Student: The binder covers the edge of a β-sheet and the neighboring helices on the target, an RCK N-terminal domain-containing protein from Paenibacillaceae.

The target sequence is MNKHENVILVSAPNLRGEQFVRALLHRHIPFAAIVNNEQEYERLLGLGVETIIAVDTSDEGVWPAAPDIGIGRVYLFERSLNQICRYLLICRKWSNNPIYVITEQVRPKLMYRGLGANYVIYASGQDSNFLITDEMTDHESTGEDDTK

The starting binder is GLTFEFDVTFEGPNASDEVLKRLKELYEKYEKKAKVVPDKNYIKLLQDFADEVRRETGMTAFFDVYVTN

Modelled complex:
Amino acid sequence: MNKHENVILVSAPNLRGEQFVRALLHRHIPFAAIVNNEQEYERLLGLGVETIIAVDTSDEGVWPAAPDIGIGRVYLFERSLNQICRYLLICRKWSNNPIYVITEQVRPKLMYRGLGANYVIYASGQDSNFLITDEMTDHESTGEDDTK
Amino acid sequence: GLTFEFDVTFEGPNASDEVLKRLKELYEKYEKKAKVVPDKNYIKLLQDFADEVRRETGMTAFFDVYVTN
């Protein structure tokens, strides 16, 4: 069991994902974002995201190196089938921590699981607040003398 | 608010009758809890379910979660 603090990893290529990112930022919950293109990178910078990990998903023969940070729970919002499948394969190699896929698409239920998802959440609205657990929102304010 | 449903499957090396009986007991426990849990705690409840399954049986729980208005 590693005592290192693991950081939430988020792919936020759609409006629901951006809402989730905005909620994390508003609540001061630490996280890193993963992107595979410059447009998403610039968008997340504009939102105020401090840690953005850019990966190349276009070359199937090359696997991106794991980042130097400890990866905690992973939240992958689906924009396209190709992107989500590549992220699943990459993130599963980086970490054994739980991976959550959030999608509006109806697909064979074993597809996401076969690629490494622990939770596949089929959501029809834009509300992503149910993904924020009390544990996350109270992280800095739990009153644990987390230090010093 | 929101309506939640989940499906769960279990993967692992062991499927003795005793393990299967325990998995059924855990499923029934968490299904009951899921009927009354607040929306904001639903995902955490499933995390707790997965953790208890891993701890008691060594198996991994996988979830499909359906969220509708």
């Amino acid at each position: 069991m590693n005592k290192h603090e693991n950081v939430i990893l988020v792919s936020a290529p759609n409006l629901r994902g951006e809402q989730f990112v905005r909620a994390l930022l508003h609540r001061h919950i630490p996280f890193a974002a993963i992107v595979n293109n410059e447009q998403e990178y610039e968008r997340l910078l504009g939102l105020g995201v401090e840690t953005i990990i850019a990966v190349d998903t276009s070359d199937e023969g090359v696997w991106p190196a794991a980042p130097d940070i400890g990866i905690g729970r992973v939240y992958l919002f689906e924009r396209s089938l190709n992107q989500i499948c590549r992220y699943l394969l990459i993130c599963r190699k980086w970490s054994n921590n739980p991976i959550y896929v959030i999608t509006e698409q109806v697909r064979p239920k074993l597809m996401y699981r076969g690629l490494g998802a622990n939770y596949v959440i089929y959501a029809s609205g834009q509300d992503s607040n149910f993904l924020i657990t009390d544990e996350m929102t109270d992280h800095e304010s739990t009153g644990e003398d987390d230090t010093k | 608010g929101l309506t939640f449903e989940f499906d769960v499957t279990f993967e692992g090396p062991n499927a003795s009758d005793e393990v299967l009986k325990r998995l059924k007991e855990l499923y029934e426990k968490y299904e009951k809890k899921a009927k009354v849990v607040p929306d904001k705690n639903y995902i955490k409840l499933l995390q707790d379910f997965a953790d208890e399954v891993r701890r008691e049986t060594g198996m991994t729980a996988f979830f499909d979660v359906y969220v509708t208005n």

How do they meet?

Tutor: The binder's second strand pairs with the target's strand from Tyr119 to Ala123, while its second helix lies near the target's Tyr100 and Phe130. All structures and binding effects here are predictions and may be mistaken. Substitutions are always in the binder, and residues numbered above 69 are always the target's. Each mutant is compared with the parent, the best design so far.

Student: What about threonine 9 to serine with valine 37 to threonine? Thr9 hydrogen-bonds to the target's Arg113, and Val37 sits in a loop with no steady contact.

Tutor: The predicted effect is positive, so this becomes the parent. Ser9 keeps the hydrogen bond, Thr37 stays clear of the target, and the binder's Tyr66 gains a hydrogen bond to Lys109. A hydroxyl seems sufficient at position 9, but neither substitution can take the credit alone.

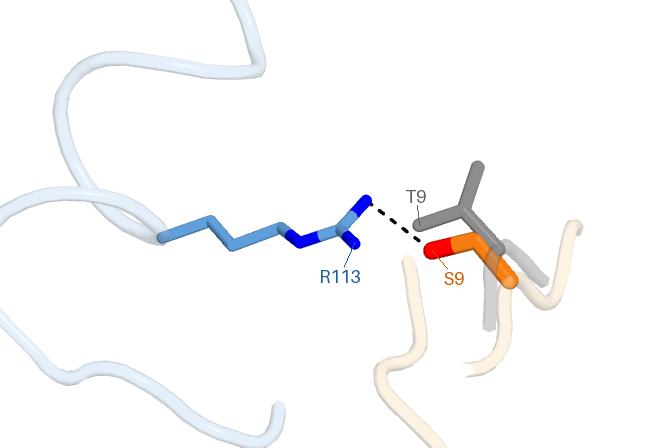
Threonine 9 to serine beside Arg113, with the old side chain gray, the new one orange and target residues blue. Dashes in these pictures mark polar contacts in a single prediction; the text counts only contacts that most of the models share.

Student: And aspartate 39 to leucine with arginine 55 to methionine? Both are in the second helix, where Asp39 grazes Phe130 and Arg55 has no lasting contact.

Tutor: Computed binding goes down sharply. Neither new residue holds on to the target, and the binder's Leu2 loses Phe130. Replacing charges with greasy side chains may disturb the binder itself, though the contacts explain little.

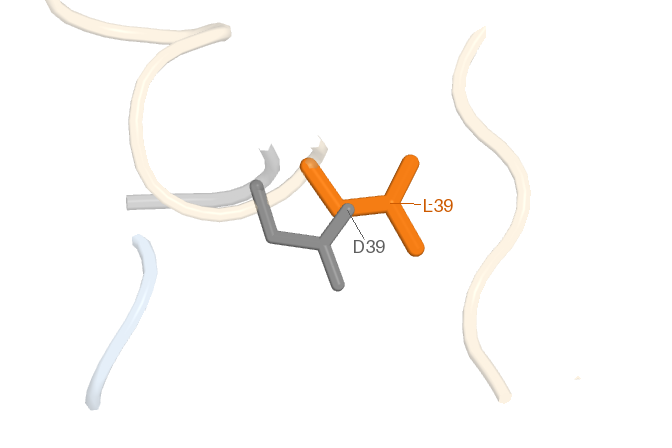
Aspartate 39 to leucine, with no target residue near enough to draw.

Student: How about glutamine 47 to asparagine with phenylalanine 62 to lysine? Gln47 hydrogen-bonds to Tyr100, while Phe62, on the pairing strand, rests against Arg113, Ala117 and Asn118.

Tutor: The modelled interaction gets much weaker. Asn47 bonds to both Tyr100 and Tyr119. Lys62 touches Asn118 and bonds to Arg113's backbone, but the ring's broad packing is gone. The binder's Asp7 and Glu11 lose salt bridges to Lys109 and Arg113, although Asp64 gains one to Arg113. A positive charge may sit poorly beside that arginine.

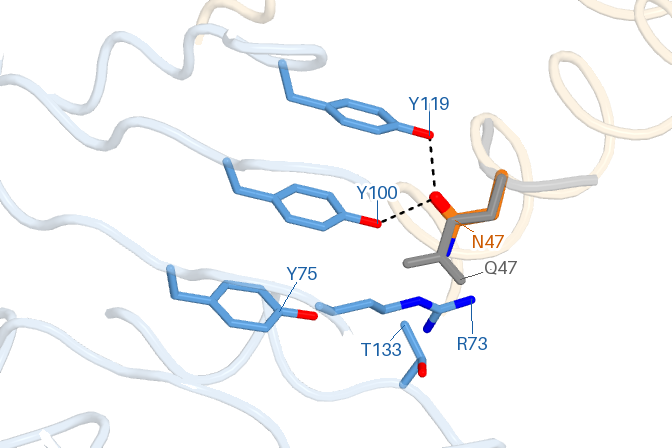
Glutamine 47 to asparagine among Arg73, Tyr75, Tyr100, Tyr119 and Thr133.

Student: What happens with lysine 40 to alanine and arginine 55 to aspartate? In this parent, Lys40 only brushes Phe130 and Ile132, and Arg55 is off the interface.

Tutor: The pair is predicted to be neutral, and the parent stays. Ala40 skims the same area, and Asp55 makes no steady contact. Neither positive charge appears essential, which shifts suspicion for the earlier loss toward Leu39.

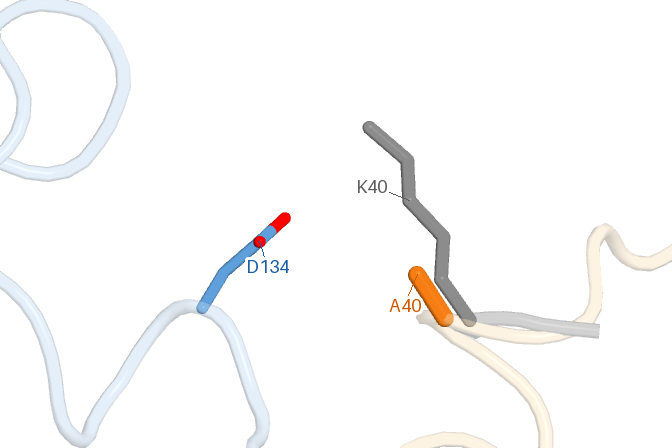
Lysine 40 to alanine near the target's Asp134.

Student: Take glutamate 31 to alanine with isoleucine 43 to methionine. Glu31, in the first helix, is away from the target, while Ile43, in the second, leans on Phe130.

Tutor: This mutant is predicted to stabilize the complex and takes over as parent. Met43 reaches Tyr100, Tyr119, Ile121 and Leu131 as well as Phe130, and the binder's Gln47 now lies against Arg73. A flexible, unbranched side chain plausibly fills this hydrophobic pocket better. Ala31 contacts nothing on the target, though it could help its own helix.

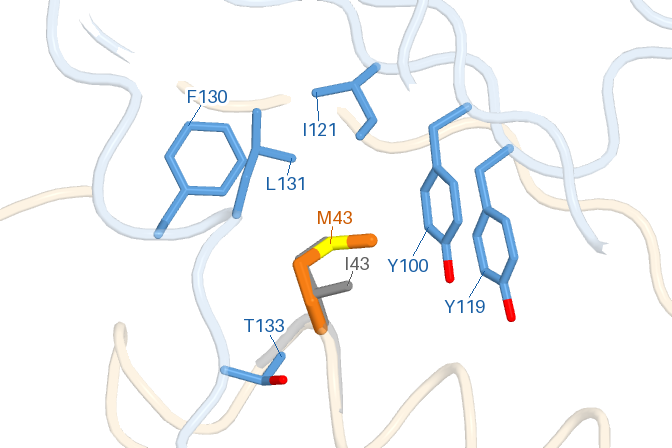
Isoleucine 43 to methionine among Tyr100, Tyr119, Ile121, Phe130 and Leu131.

Student: Suppose we change leucine 2 to phenylalanine and methionine 43 to tyrosine. Leu2, in the opening loop, touches Phe130, and Met43 occupies that pocket.

Tutor: The predicted effect is strongly negative. Phe2 touches Asp127 and Phe130. Tyr43 keeps Ile121, Phe130 and Leu131 but loses Tyr100 and Tyr119, and the binder's Asp64 loses its hydrogen bond to Tyr122. A rigid ring may fit the pocket poorly, but either substitution could be responsible.

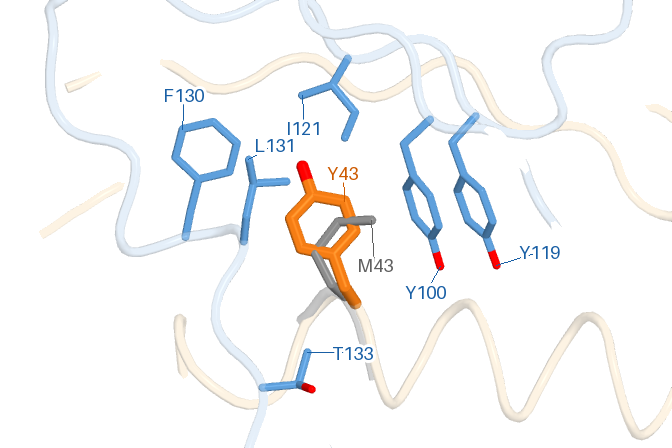
Methionine 43 to tyrosine among Tyr100, Tyr119, Ile121, Phe130 and Leu131.

Student: What of lysine 44 to leucine with valine 65 to aspartate? Lys44 forms a salt bridge with Glu135. Val65 pairs through its backbone with Val120 and Tyr122, and its side chain meets Ile121.

Tutor: Computed binding falls steeply, and the binder has no reliable placement from which to read contacts. Aspartate is a poor strand former and would put charge against hydrophobic Ile121, while leucine cannot form the salt bridge. Both could contribute.

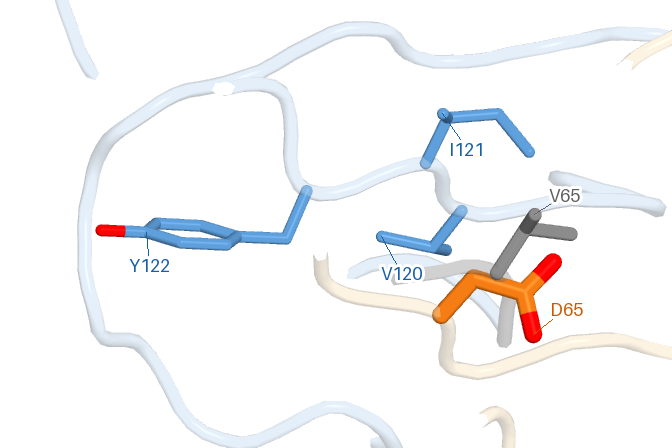
Valine 65 to aspartate beside Val120, Ile121 and Tyr122.

Student: And aspartate 64 to isoleucine with valine 65 to arginine? Asp64 lies against Tyr122 and hydrogen-bonds to it, next to Val65's contact with Ile121.

Tutor: That is predicted to be severely deleterious, again leaving the binding position uncertain. Isoleucine cannot make aspartate's side-chain hydrogen bond, and arginine brings bulk and charge to a nonpolar spot. Position 65 probably dislikes either charge, though neither mutant isolates it.

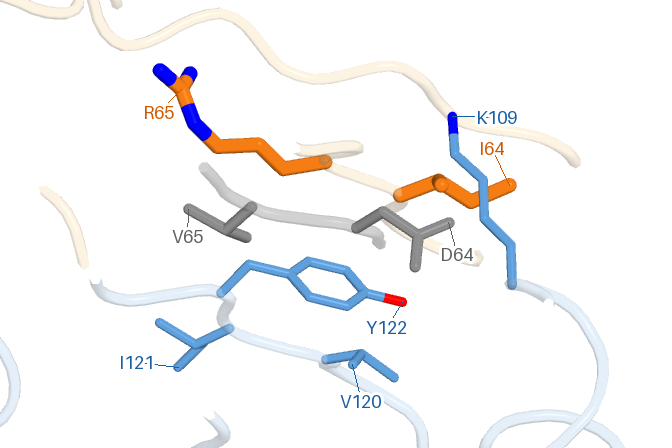
Valine 65 to arginine and aspartate 64 to isoleucine, overlaid on the parent's pose near Lys109, Val120, Ile121 and Tyr122.

Student: How does leucine 2 to tryptophan with valine 65 to isoleucine fare? The old side chains touch Phe130 and Ile121, respectively.

Tutor: The modelled interaction gets weaker. Trp2 touches Asp127 and Phe130, while Ile65 preserves the strand pairing and adds Tyr119. The binder's Met43 loses Tyr119, and Gln47 loses Arg73. The bulky tryptophan may be awkward beside Asp127, but the effects cannot be separated here.

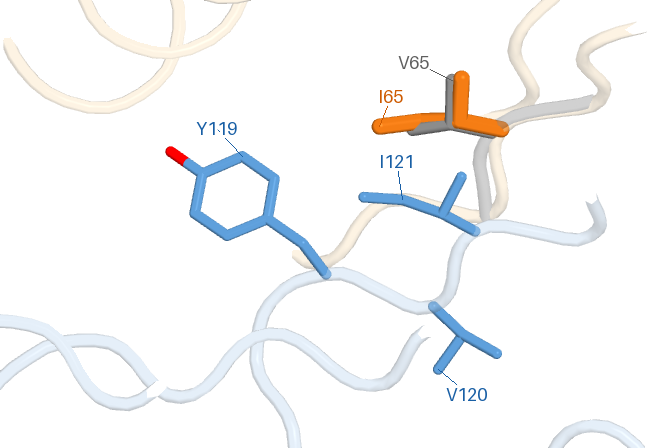
Valine 65 to isoleucine beside Tyr119, Val120 and Ile121.

Student: Consider phenylalanine 62 to leucine with valine 65 to alanine. Phe62 covers Arg113, Ala117 and Asn118, and Val65 covers Ile121.

Tutor: These are predicted to destabilize the complex greatly. Leu62 retains only Arg113, and Ala65 keeps its backbone bonds but no longer reaches Ile121. The salt bridge to Arg113 also passes from the binder's Glu11 to Asp64. Strand pairing seems to need side-chain packing to support it.

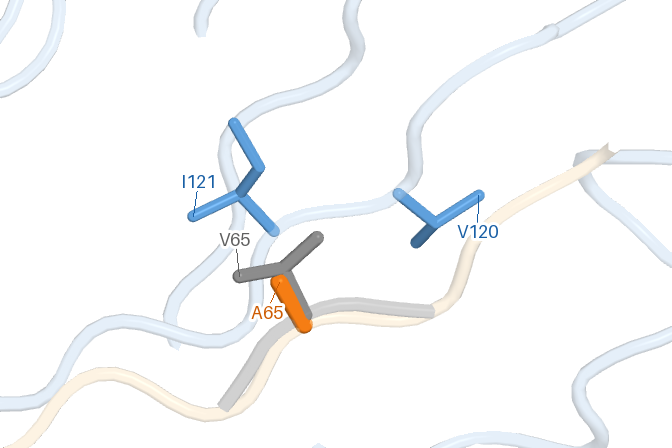
Valine 65 to alanine beside Val120 and Ile121.

Student: What about alanine 61 to phenylalanine with valine 67 to leucine? Ala61 hardly meets Asn118. Val67 makes backbone bonds with Tyr122 and Ser124 and nestles against Ala123 and Phe130.

Tutor: Computed binding drops a long way, with no dependable arrangement of the chains. Phenylalanine may crowd one end of the strand, and leucine, lacking valine's β-branch, may suit the other end less well. Both explanations are tentative.

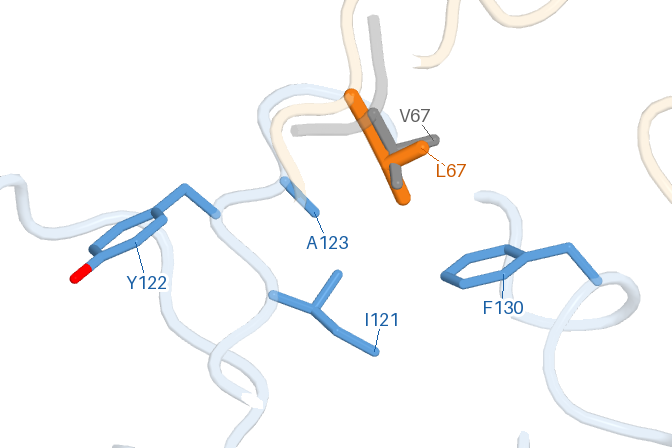
Valine 67 to leucine near Ile121, Tyr122, Ala123 and Phe130.

Student: And leucine 2 to phenylalanine with leucine 46 to methionine? Leu2 sits on Phe130, while Leu46, in the second helix, just grazes Tyr119.

Tutor: The effect is predicted to be very negative. Phe2 again adds Asp127, and Met46 still only grazes Tyr119. The binder loses Met43's contact with Tyr119, Lys44's packing against Glu135 and Asp64's bond to Tyr122. A ring at position 2 may nudge the binder out of place.

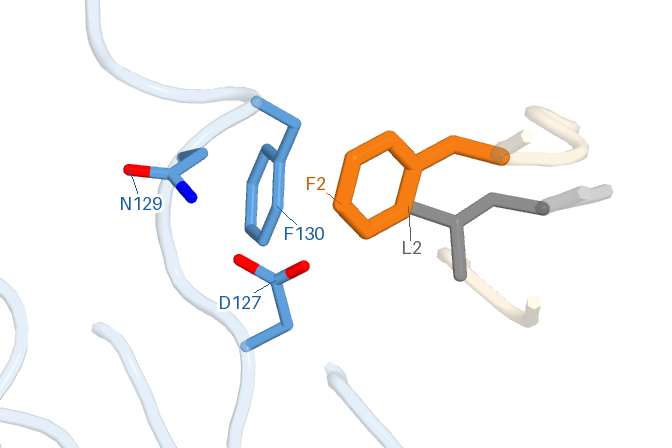
Leucine 2 to phenylalanine near Asp127, Asn129 and Phe130.

Student: What happens with phenylalanine 10 to tyrosine and valine 65 to isoleucine? Phe10, in the first strand, scarcely touches Arg113, and Val65 rests on Ile121.

Tutor: Computed binding goes up, making this the new parent. Tyr10 stays marginal, while Ile65 keeps the backbone bonds and spans Tyr119 and Ile121. Isoleucine offers more nonpolar surface with the same strand-friendly branching. Met43 loses Tyr119 and Gln47 loses its packing on Arg73, just as in the Trp2 mutant, so tryptophan looks the likelier problem there. Tyr10 may still contribute to this gain.

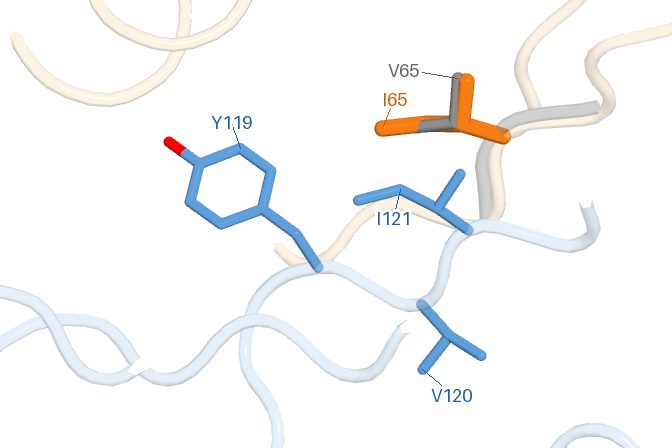
Valine 65 to isoleucine next to Tyr119, Val120 and Ile121.

Student: How about methionine 43 to isoleucine with phenylalanine 62 to lysine? Met43 now contacts Tyr100, Ile121, Phe130 and Leu131, and Phe62 still covers Arg113, Ala117 and Asn118.

Tutor: The modelled interaction becomes far weaker. Ile43 reaches only Phe130 and Lys62 only Asn118, while Asp64 again replaces Glu11 as Arg113's partner. Thinner packing at both sites probably explains it.

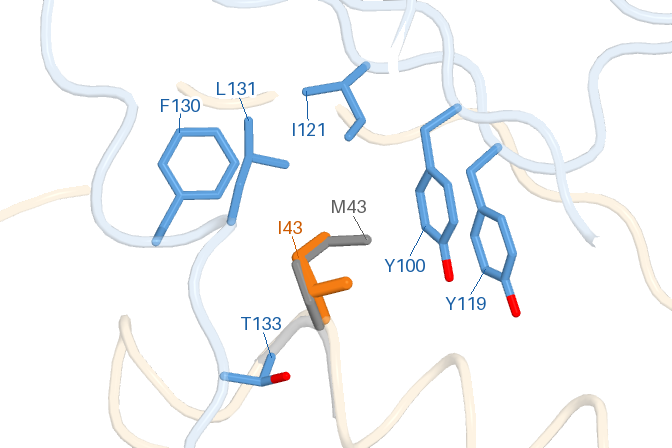
Methionine 43 to isoleucine among Tyr100, Tyr119, Ile121, Phe130 and Leu131.

Student: Take methionine 43 to lysine with leucine 46 to isoleucine. Met43 is in its pocket, and Leu46 is at the fringe of Tyr119.

Tutor: The pair is predicted to be highly deleterious. Ile46 settles against Tyr119. Lys43 gives up Ile121, Phe130 and Leu131, bonding instead to Tyr75 and Glu135, close to the like charge of Arg73. Those polar contacts apparently cannot replace the hydrophobic ones.

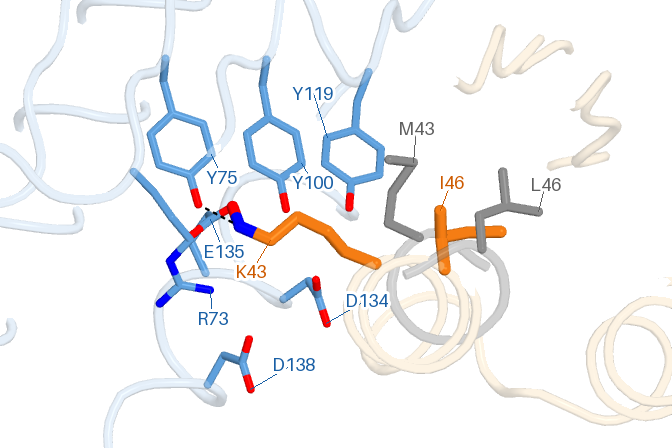
Methionine 43 to lysine and leucine 46 to isoleucine near Arg73, Tyr75, Tyr100, Tyr119, Asp134 and Glu135.

Student: And leucine 46 to glutamine with phenylalanine 62 to glycine? Leu46 brushes Tyr119, and Phe62 lies across Arg113, Ala117 and Asn118.

Tutor: A large destabilization of the complex is predicted. Gln46 remains peripheral, Gly62 hardly reaches Arg113 or Asn118, and the binder's Ile65 loses Tyr119. Glycine removes the ring's packing and may also loosen the strand.

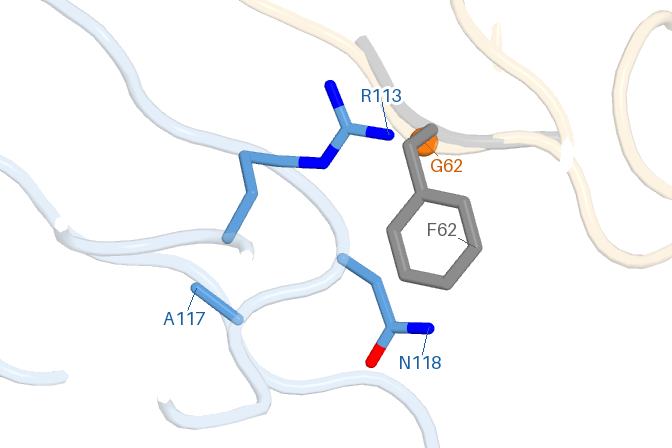
Phenylalanine 62 to glycine beside Arg113, Ala117 and Asn118.

Student: What of phenylalanine 62 to tyrosine with phenylalanine 63 to glutamine? Next to Phe62's patch, Phe63 lies on Tyr119 and makes backbone bonds with Asn118 and Val120.

Tutor: Computed binding goes down. Both new residues keep those partners, but the binder's Glu11 stops packing against Arg113 and Asp64 loses its bond to Tyr122. Retaining a ring at 62 may limit the damage, while glutamine may offer Tyr119 a poorer surface.

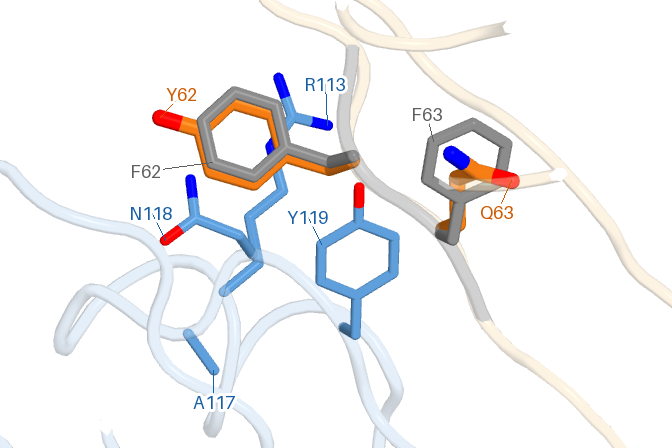
Phenylalanine 62 to tyrosine and phenylalanine 63 to glutamine near Arg113, Ala117, Asn118 and Tyr119.

Student: Suppose we change phenylalanine 63 to tyrosine and tyrosine 66 to phenylalanine. Phe63 touches Tyr119, while Tyr66 lies on Tyr122 and hydrogen-bonds to Lys109.

Tutor: The modelled interaction weakens greatly. Tyr63 keeps its contacts, and Phe66 stays on Tyr122 but lacks the hydroxyl for Lys109. That lost bond may matter, as may the added hydroxyl at 63.

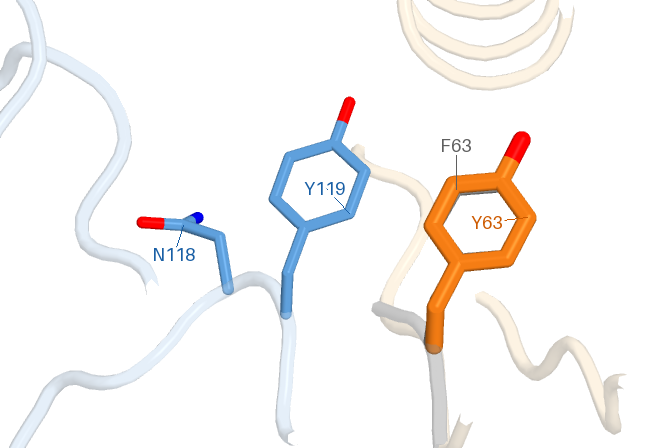
Phenylalanine 63 to tyrosine beside Asn118 and Tyr119.

Student: And leucine 2 to phenylalanine with phenylalanine 63 to tyrosine, where the old side chains meet Phe130 and Tyr119?

Tutor: Here the predicted effect is heavily negative. Phe2 adds Asp127 and Tyr63 keeps its partners, but the binder's Ile65 loses Tyr119 and Glu11 no longer packs against Arg113. Both substitutions appear only in losing mutants, so both are suspect, though the contacts do not show why Tyr63 would hurt.

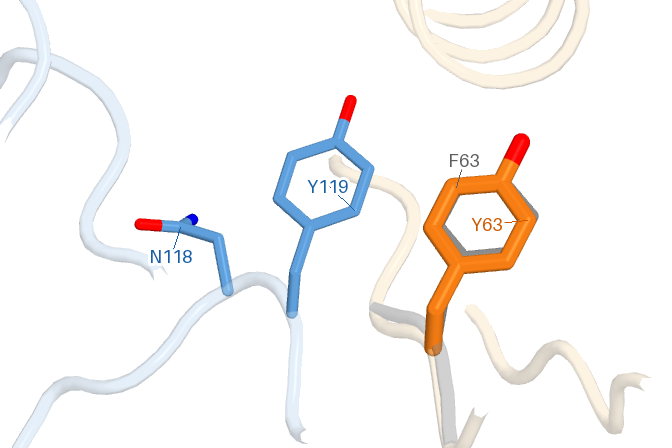
Phenylalanine 63 to tyrosine next to Asn118 and Tyr119.

Student: Which design comes out best overall?

Tutor: The one carrying Ser9, Tyr10, Ala31, Thr37, Met43 and Ile65. Its predicted binding is far stronger than the starting binder's, and its interface is modelled with confidence.

Its sequence is GLTFEFDVSYEGPNASDEVLKRLKELYEKYAKKAKVTPDKNYMKLLQDFADEVRRETGMTAFFDIYVTN

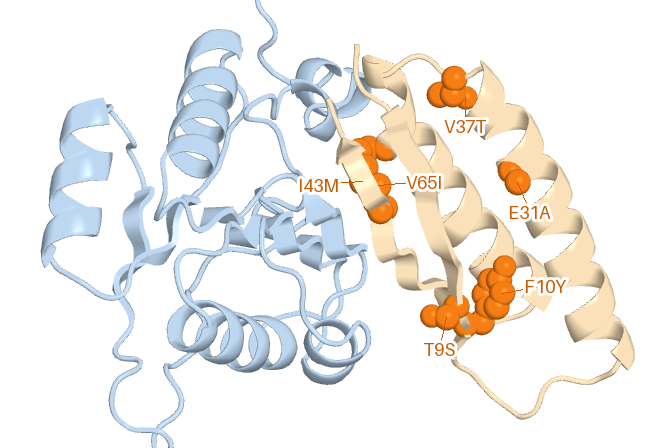
The final complex, with the target pale blue, the binder pale orange and side chains that differ from the start as orange spheres.

Student: So what does this target want from a binder?

Tutor: The predictions favor a strand, binder positions 62 to 67, paired with the target from Asn118 to Ser124 and backed by nonpolar side chains. That means phenylalanine at 62 against Arg113 and at 63 against Tyr119, a β-branched residue such as isoleucine at 65 over Ile121, and valine at 67 by Phe130. From the helix, they favor flexible methionine at 43, reaching Tyr100, Ile121, Phe130 and Leu131, with loop residue Leu2 also on Phe130.

Around this core, the favored design keeps polar partners: Ser9 and Glu11 for Arg113, Asp7 and Tyr66 for Lys109, Gln47 for Arg73 and Tyr100, and Asp64 for Tyr122. Since the substitutions come in pairs, individual blame is uncertain, but the predictions argue against charge at 43, 62 or 65, smaller side chains at 62 or 65, aromatic rings at 2 or 43, and tyrosine at 63.